Client: What is the target, and where is the site?

Consultant: It is a helix-turn-helix transcriptional regulator from Pseudoxanthomonas, possibly just one domain. The site spans helical surfaces, neighbouring loops and a little strand.

Client: The target sequence is MTIFCSPQFVRVRDIVNTPPKGDRPASRGLLSVSASHWHDGVRRGIYPKGIKLSPRVTVWRLDDVLAIADKAGAR

My starting nanobody, numbered sequentially, is QVQLQESGGGLVQPGGSLRLSCAASGLTDSGGIMSWYRQAPGKERELVATTLPDPSYIQYADSVKGRFTISRDNAKNTVSLQMNSLKPEDTAVYYCNLSRYEGYEPLDYWGQGTQVTVSS

The predicted pose of the binder on its target:
Amino acid sequence: MTIFCSPQFVRVRDIVNTPPKGDRPASRGLLSVSASHWHDGVRRGIYPKGIKLSPRVTVWRLDDVLAIADKAGAR
Amino acid sequence: QVQLQESGGGLVQPGGSLRLSCAASGLTDSGGIMSWYRQAPGKERELVATTLPDPSYIQYADSVKGRFTISRDNAKNTVSLQMNSLKPEDTAVYYCNLSRYEGYEPLDYWGQGTQVTVSS
Repeated sequence: MTIFCSPQFVRVRDIVNTPPKGDRPASRGLLSVSASHWHDGVRRGIYPKGIKLSPRVTVWRLDDVLAIADKAGAR
Repeated sequence: QVQLQESGGGLVQPGGSLRLSCAASGLTDSGGIMSWYRQAPGKERELVATTLPDPSYIQYADSVKGRFTISRDNAKNTVSLQMNSLKPEDTAVYYCNLSRYEGYEPLDYWGQGTQVTVSS
């Protein structure tokens, strides 16, 4: 696959399952894991390190997350 | 340097059972995602089962659900695959895989494979 513009990026809420909060419904991420599990895995080297676009914005490459999802069964 | 060693393959009759084991050596801290893959002659390698370092996160291919059980010993960096109710379609070379990251760099490690043959 050839990338002609820029790689796609996702945030943690795109990766993990998010429980309902107030009026916001639950959402399902690319992986069937919690945010705490994801961040623990990043810290331990199981998942890729996040890319800081700014002090408050951390993203991950979509291709890396999809490769993990294919292995971890979030199909 | 990480090395994976599979064991437990062999010849078994349909309906029988086998238990595969994979030991990872050369890891210095937390492991990674550990999986079993298989490849039958003339076919592409396919994912069979995966376990994350937290054993509450286990996934199976649909074709093996209810028959195969993956388990993991994080203290020994060992993963096992209990295969029950074996069918001729399960005949393949079974490979152990460990996947992790060094920063942004993906790292994949593979064992040499162990043959499982299910034949009457």

How do they meet?

Consultant: The nanobody's CDR3 lies along target residues G45 to I51, its CDR2 reaches H37 and A72, and several of its side chains surround the target's K71. All structures and outcomes here are model predictions, untested by experiment.

Client: Up, down or flat: how does G31T with G32Y affect binding?

Consultant: Down, by prediction. Both CDR1 glycines only graze target I46. T31 adds contact with target R44 and I46, while Y32 stays peripheral. The contacts don't explain the decline, though the loop may need glycine's flexibility.

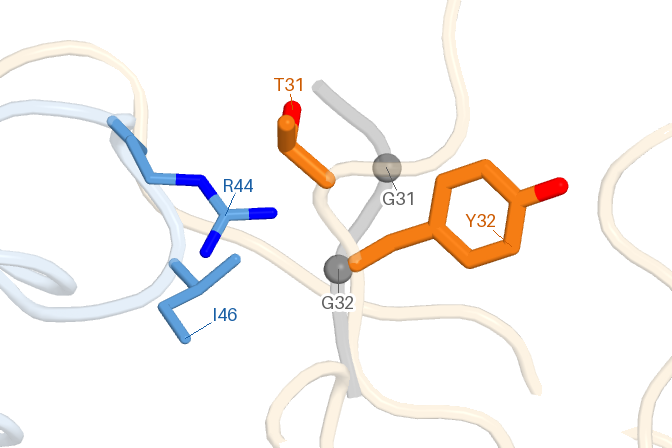
G31T and G32Y near target R44 and I46, with old side chains gray, new ones orange and target residues blue. Here and below, any dashes link polar atoms that lie close in one sampled model; the text goes by what most predictions agree on, which may be fewer bonds.

Client: If D54F and Y101V were made, would binding suffer?

Consultant: Yes, it is predicted to suffer badly, with no reliable pose. D54 in CDR2 is marginal, but Y101 in CDR3 rests against target Y47, P48 and I68 and makes a backbone hydrogen bond to G45. Valine may be too short for that patch.

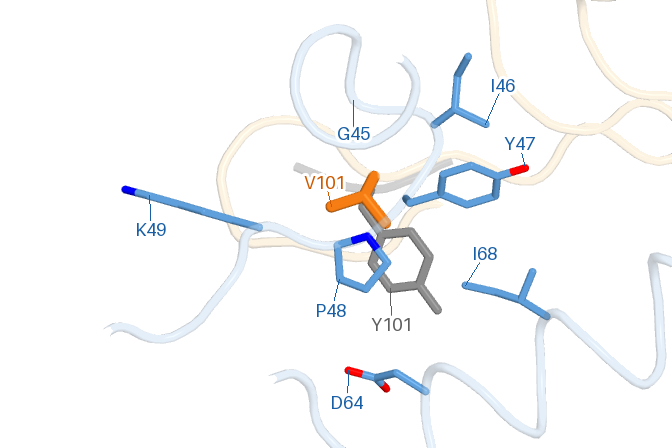
Y101V overlaid on the lead's pose, near target Y47, P48 and I68.

Client: True or false: P53W with Y57W would cost some binding.

Consultant: True, a large loss is predicted, and the model cannot place the binder confidently. In CDR2, P53 normally touches target I46, and Y57 touches V33 and H37. Two tryptophans may crowd the site, and removing proline could reshape the loop.

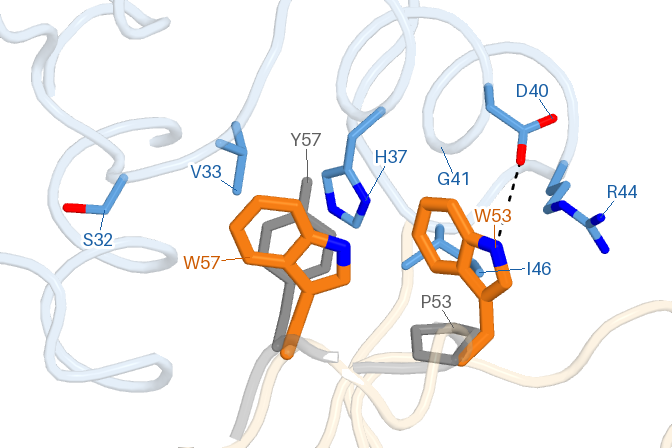
P53W and Y57W near target V33, H37 and I46.

Client: Is binding gained or reduced with S30Q and T50W?

Consultant: Sharply reduced, in the model. Binder S30 and T50 give up their hydrogen bonds to the backbone of target R44 and K71, respectively. W50 keeps only target A72, and the binder's L47, L52 and Q59 lose contacts too, suggesting that its bulk pushes the surfaces apart.

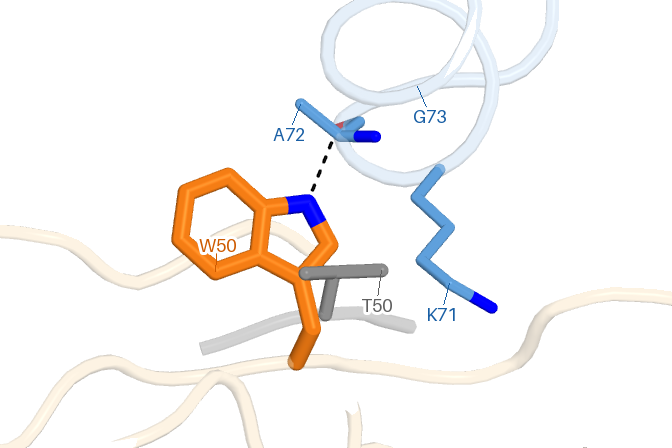
T50W beside target K71, A72 and G73.

Client: Up, down or flat for Y57F with R100L?

Consultant: Predicted binding goes down. F57 keeps tyrosine's contacts with target V33 and H37, although binder L52 loses H37. In CDR3, L100 drops arginine's hydrogen bond to the target's R44 backbone and scarcely reaches G45, plausibly the greater cost.

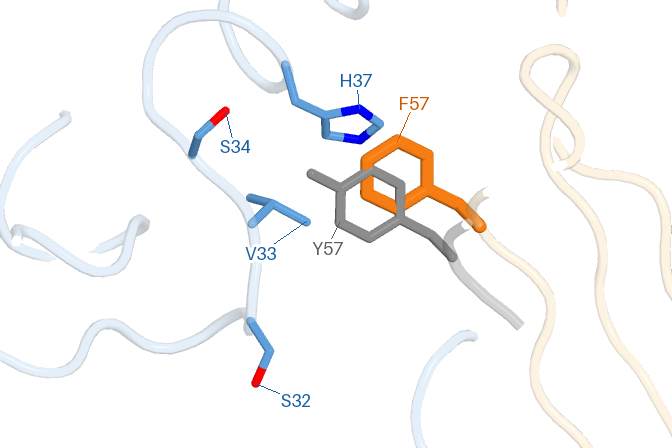
Y57F beside target V33 and H37.

Client: Would binding suffer with D54H and Q59L?

Consultant: Yes, heavily, by prediction, and no dependable pose emerges. In CDR2, D54 only brushes target H37, while Q59 lies against A72 and G73. Leucine may suit exposed backbone there less well than glutamine, but either substitution could be responsible.

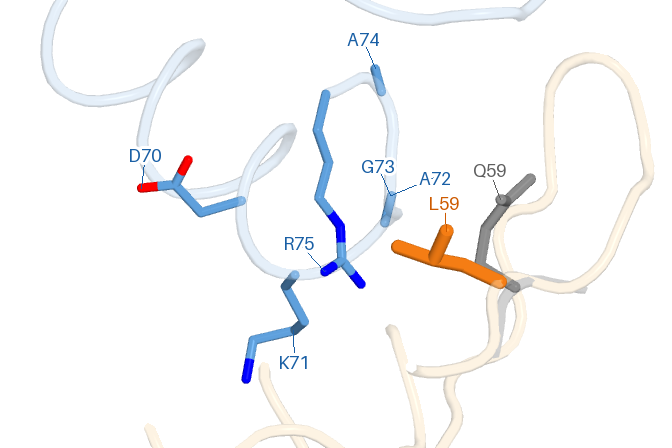
Q59L overlaid on the lead's pose, near target A72 and G73.

Client: True or false: L52A with Y57R would cost binding.

Consultant: True, the expected loss is large, leaving the pose uncertain. Both original CDR2 residues lean on target H37. Shrinking one while putting a charge on the other may strip away too much nonpolar surface.

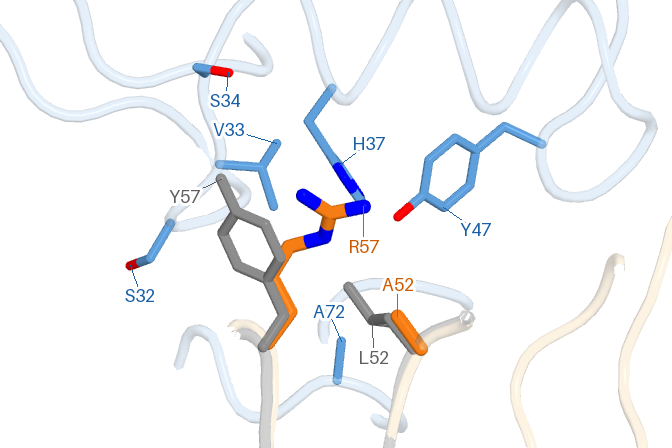
L52A and Y57R overlaid on the lead's pose, near target V33 and H37.

Client: Is binding gained or reduced with Y101R and G103Y?

Consultant: Greatly reduced in the prediction, with no settled pose. Arginine brings charge to the largely nonpolar patch under binder Y101. Binder G103 forms a backbone hydrogen bond with target K49, a close approach that a ring could obstruct.

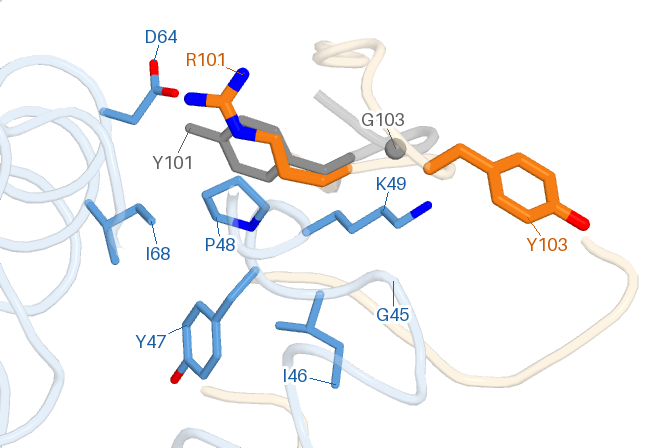
Y101R and G103Y overlaid on the lead's pose, near target Y47, P48 and K49.

Client: Up, down or flat for G103R with Y104W?

Consultant: Far down, as computed, without a trustworthy pose. This again replaces the CDR3 glycine, now with a positive charge near target K49. Tryptophan may also fit poorly where binder Y104 meets target K49 and I51.

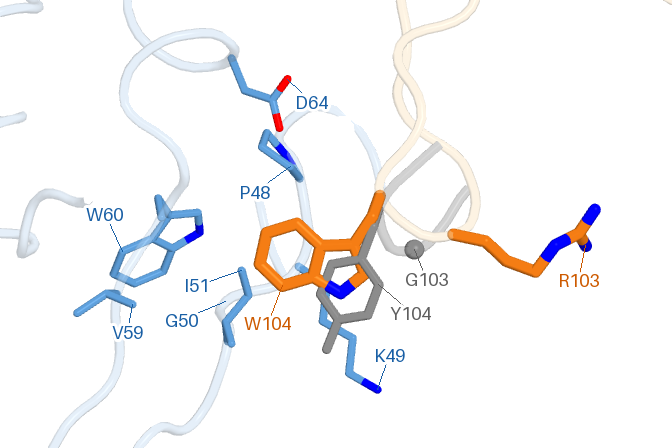
G103R and Y104W overlaid on the lead's pose, near target K49 and I51.

Client: If Q59T and Y101I were made, would binding suffer?

Consultant: Yes, the model expects a severe drop and finds no firm placement. Threonine may fall short of target A72 and G73, while branched isoleucine probably cannot reproduce a flat ring's fit against target Y47 and P48.

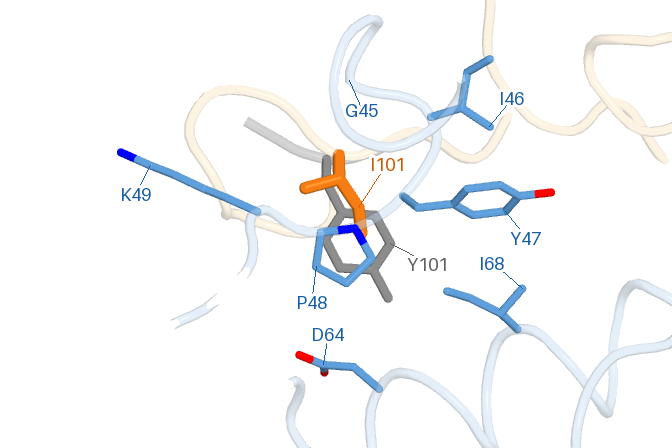
Y101I overlaid on the lead's pose, near target Y47, P48 and I68.

Client: True or false: L52V with Y101F would cost binding.

Consultant: True, much of the predicted binding goes, along with any clear pose. Valine shortens the CDR2 side chain touching target H37, and phenylalanine keeps the CDR3 ring but lacks its hydroxyl. This candidate alone cannot separate the two.

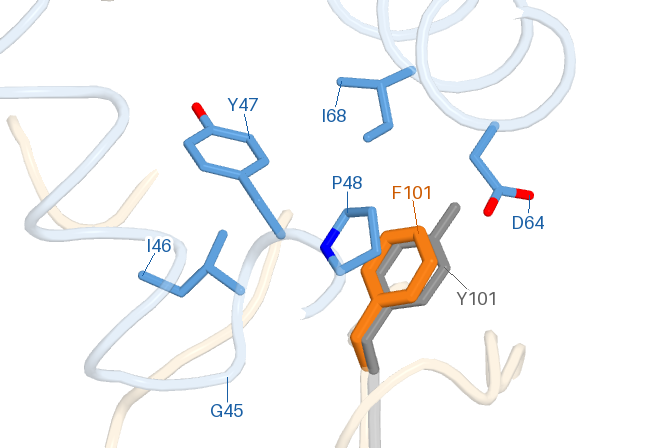
Y101F overlaid on the lead's pose, near target Y47, P48 and I68.

Client: Is binding gained or reduced with S35A and Y101F?

Consultant: Gained, by prediction, so this becomes the current lead. CDR1 position 35 only skims target K71, before and after. F101 keeps tyrosine's contacts and adds target D64, while binder L52 loses H37. The hydroxyl looks dispensable, which casts suspicion on L52V in the previous candidate, though S35A may contribute to this gain.

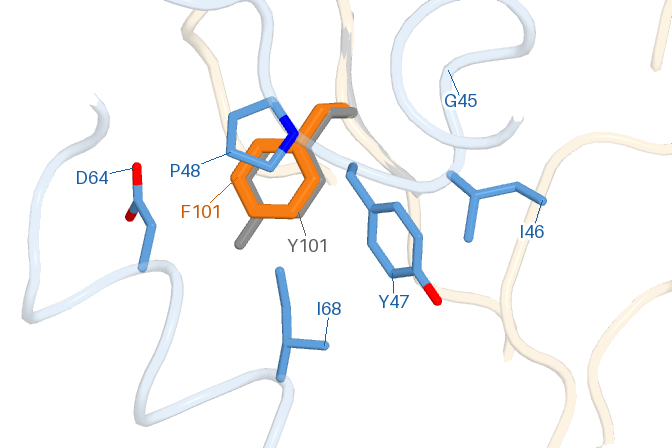
Y101F among target Y47, P48, D64 and I68.

Client: Up, down or flat for S30R with Y104F?

Consultant: Down from the new lead, in the model. Binder position 30 hardly reaches target R44 either way, and F104 still meets K49 and I51. Binder I33 loses target I46, but the contacts offer no clear cause.

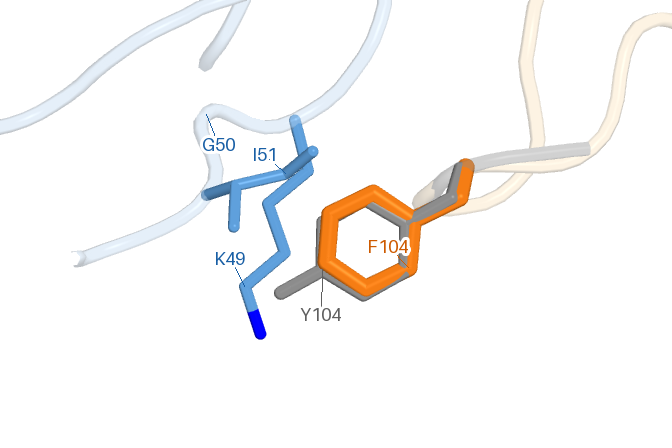
Y104F beside target K49 and I51.

Client: Would binding suffer with G31I and S99F?

Consultant: No, it is predicted to improve, and both carry forward into the current lead. I31 settles against target I46, which glycine only grazed. In CDR3, F99 trades serine's hydrogen bond to target K71 for packing against A67, I68 and K71, plausibly covering a nonpolar helix surface.

Elsewhere, binder L52 gains target H37 and A72, Y57 bonds to the target's S34 backbone, and I33 loses target I46. F101's backbone bond shifts from target G45 to I46. Neither substitution can take sole credit.

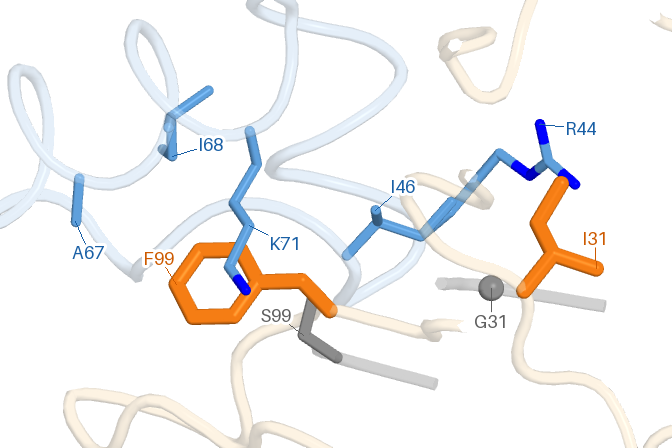
G31I and S99F near target I46, A67, I68 and K71.

Client: True or false: G32D with F101L would cost binding.

Consultant: True, the computed loss is large and the pose unresolved. Leucine is hydrophobic but lacks the ring that lies on target Y47 and P48. Aspartate also puts a charge near target I46.

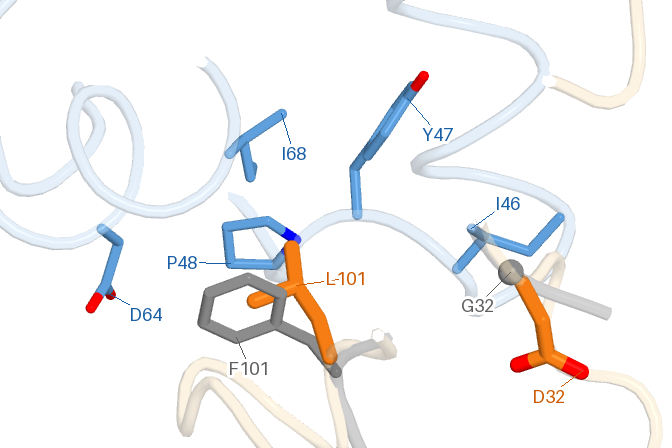
G32D and F101L overlaid on the lead's pose, near target I46, Y47 and P48.

Client: Is binding gained or reduced with F99D and G103W?

Consultant: Steeply reduced, by prediction, with no convincing pose. Aspartate might pair with target K71, but it sacrifices the ring covering A67 and I68. Tryptophan may block the binder's backbone from reaching target K49.

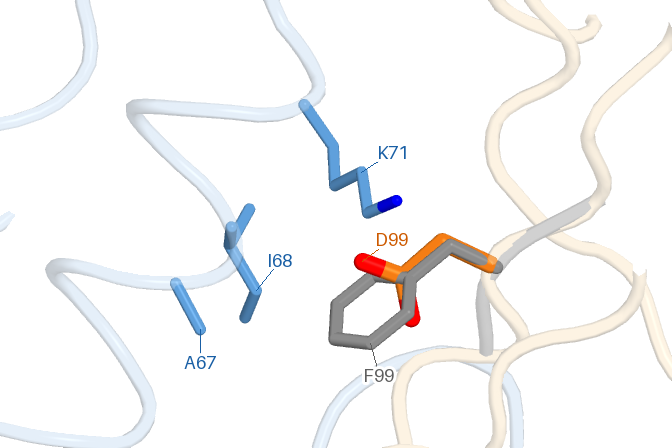
F99D overlaid on the lead's pose, near target A67, I68 and K71.

Client: Up, down or flat for F99L with R100H?

Consultant: Well down in the model, which cannot settle on a pose. Leucine offers the target's helix less surface than phenylalanine. Histidine may be too short to keep binder R100's hydrogen bond, which in this lead goes to the target's G45 backbone.

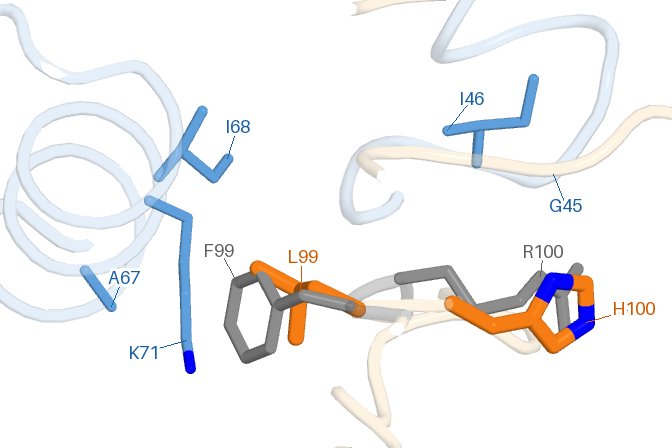
F99L and R100H overlaid on the lead's pose, near target G45, I68 and K71.

Client: If L52T and R100K were made, would binding suffer?

Consultant: Yes, a large drop is predicted, and the placement is unreliable. Threonine is shorter and more polar than the leucine touching target H37 and A72. Lysine keeps arginine's charge but not its hydrogen-bonding geometry. Either could matter.

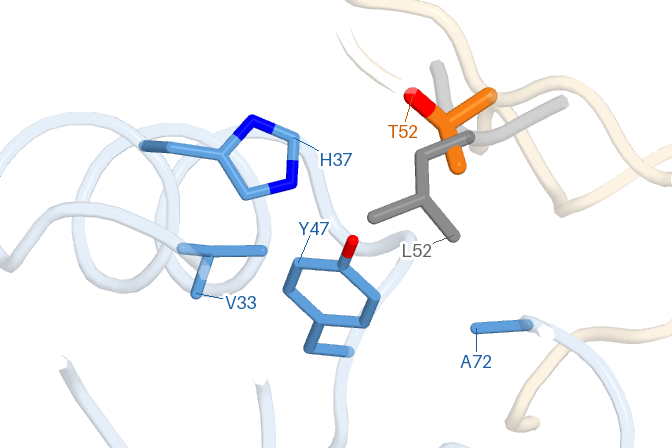
L52T overlaid on the lead's pose, near target H37 and A72.

Client: True or false: Y57T with F99Y would cost binding.

Consultant: False, it gains predicted binding and becomes the current lead. T57 gives up tyrosine's contacts with target S32, V33, S34 and H37, while Y99 retains A67, I68 and K71. Binder I33 picks up target A72, and F101's backbone bond returns from I46 to G45. Binder L52 loses target H37, and R100 loses its bond to G45.

The contacts don't readily explain the gain, but they suggest that the area around target H37 is dispensable.

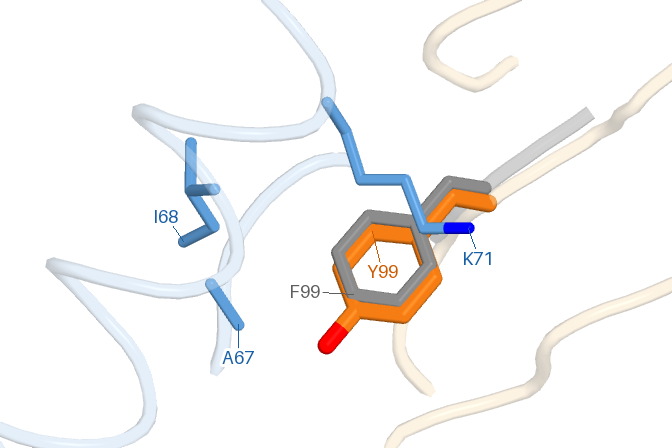
F99Y against target A67, I68 and K71.

Client: Which design comes out best overall?

Consultant: That one, carrying G31I, S35A, Y57T, S99Y and Y101F. Its predicted binding is far better than the starting design's, and its modelled interface is confident.

Its sequence is QVQLQESGGGLVQPGGSLRLSCAASGLTDSIGIMAWYRQAPGKERELVATTLPDPSTIQYADSVKGRFTISRDNAKNTVSLQMNSLKPEDTAVYYCNLYRFEGYEPLDYWGQGTQVTVSS

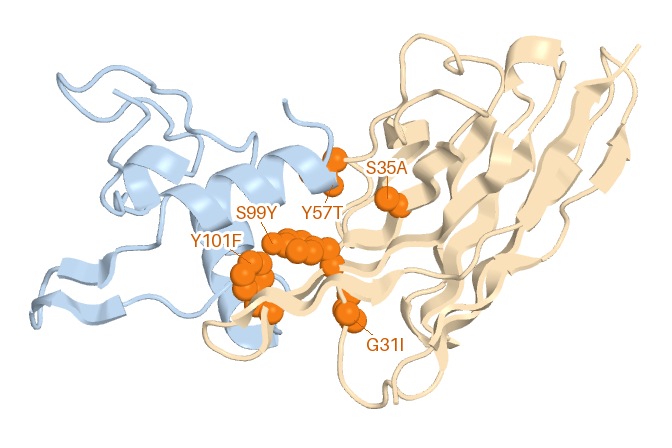
The whole final complex, with the target pale blue, the binder pale orange and side chains that differ from the start as orange spheres.

Client: So what does this target want from a binder?

Consultant: The predictions favor aromatic rings in CDR3: tyrosine or phenylalanine at 99 against target A67, I68 and K71, and phenylalanine at 101 against Y47, P48, D64 and I68. They also favor keeping binder G103 for its backbone bond to target K49, and Y104 against K49 and I51.

Target K71 is the other focus. Binder T50 hydrogen-bonds to its backbone, N97 hydrogen-bonds to it, D108 forms a salt bridge, and I33 packs alongside. At the edges, binder P53 rests on target I46 and Q59 on G73, while 57 can be small.

The predictions argue against aliphatic or charged residues at 101, leucine or aspartate at 99, and bulk at 50 or 103. Every candidate that shortens L52 or replaces R100 also fares worse, although neither holds a steady contact in the final model. Since all substitutions come in pairs, these preferences are inferences rather than isolated effects.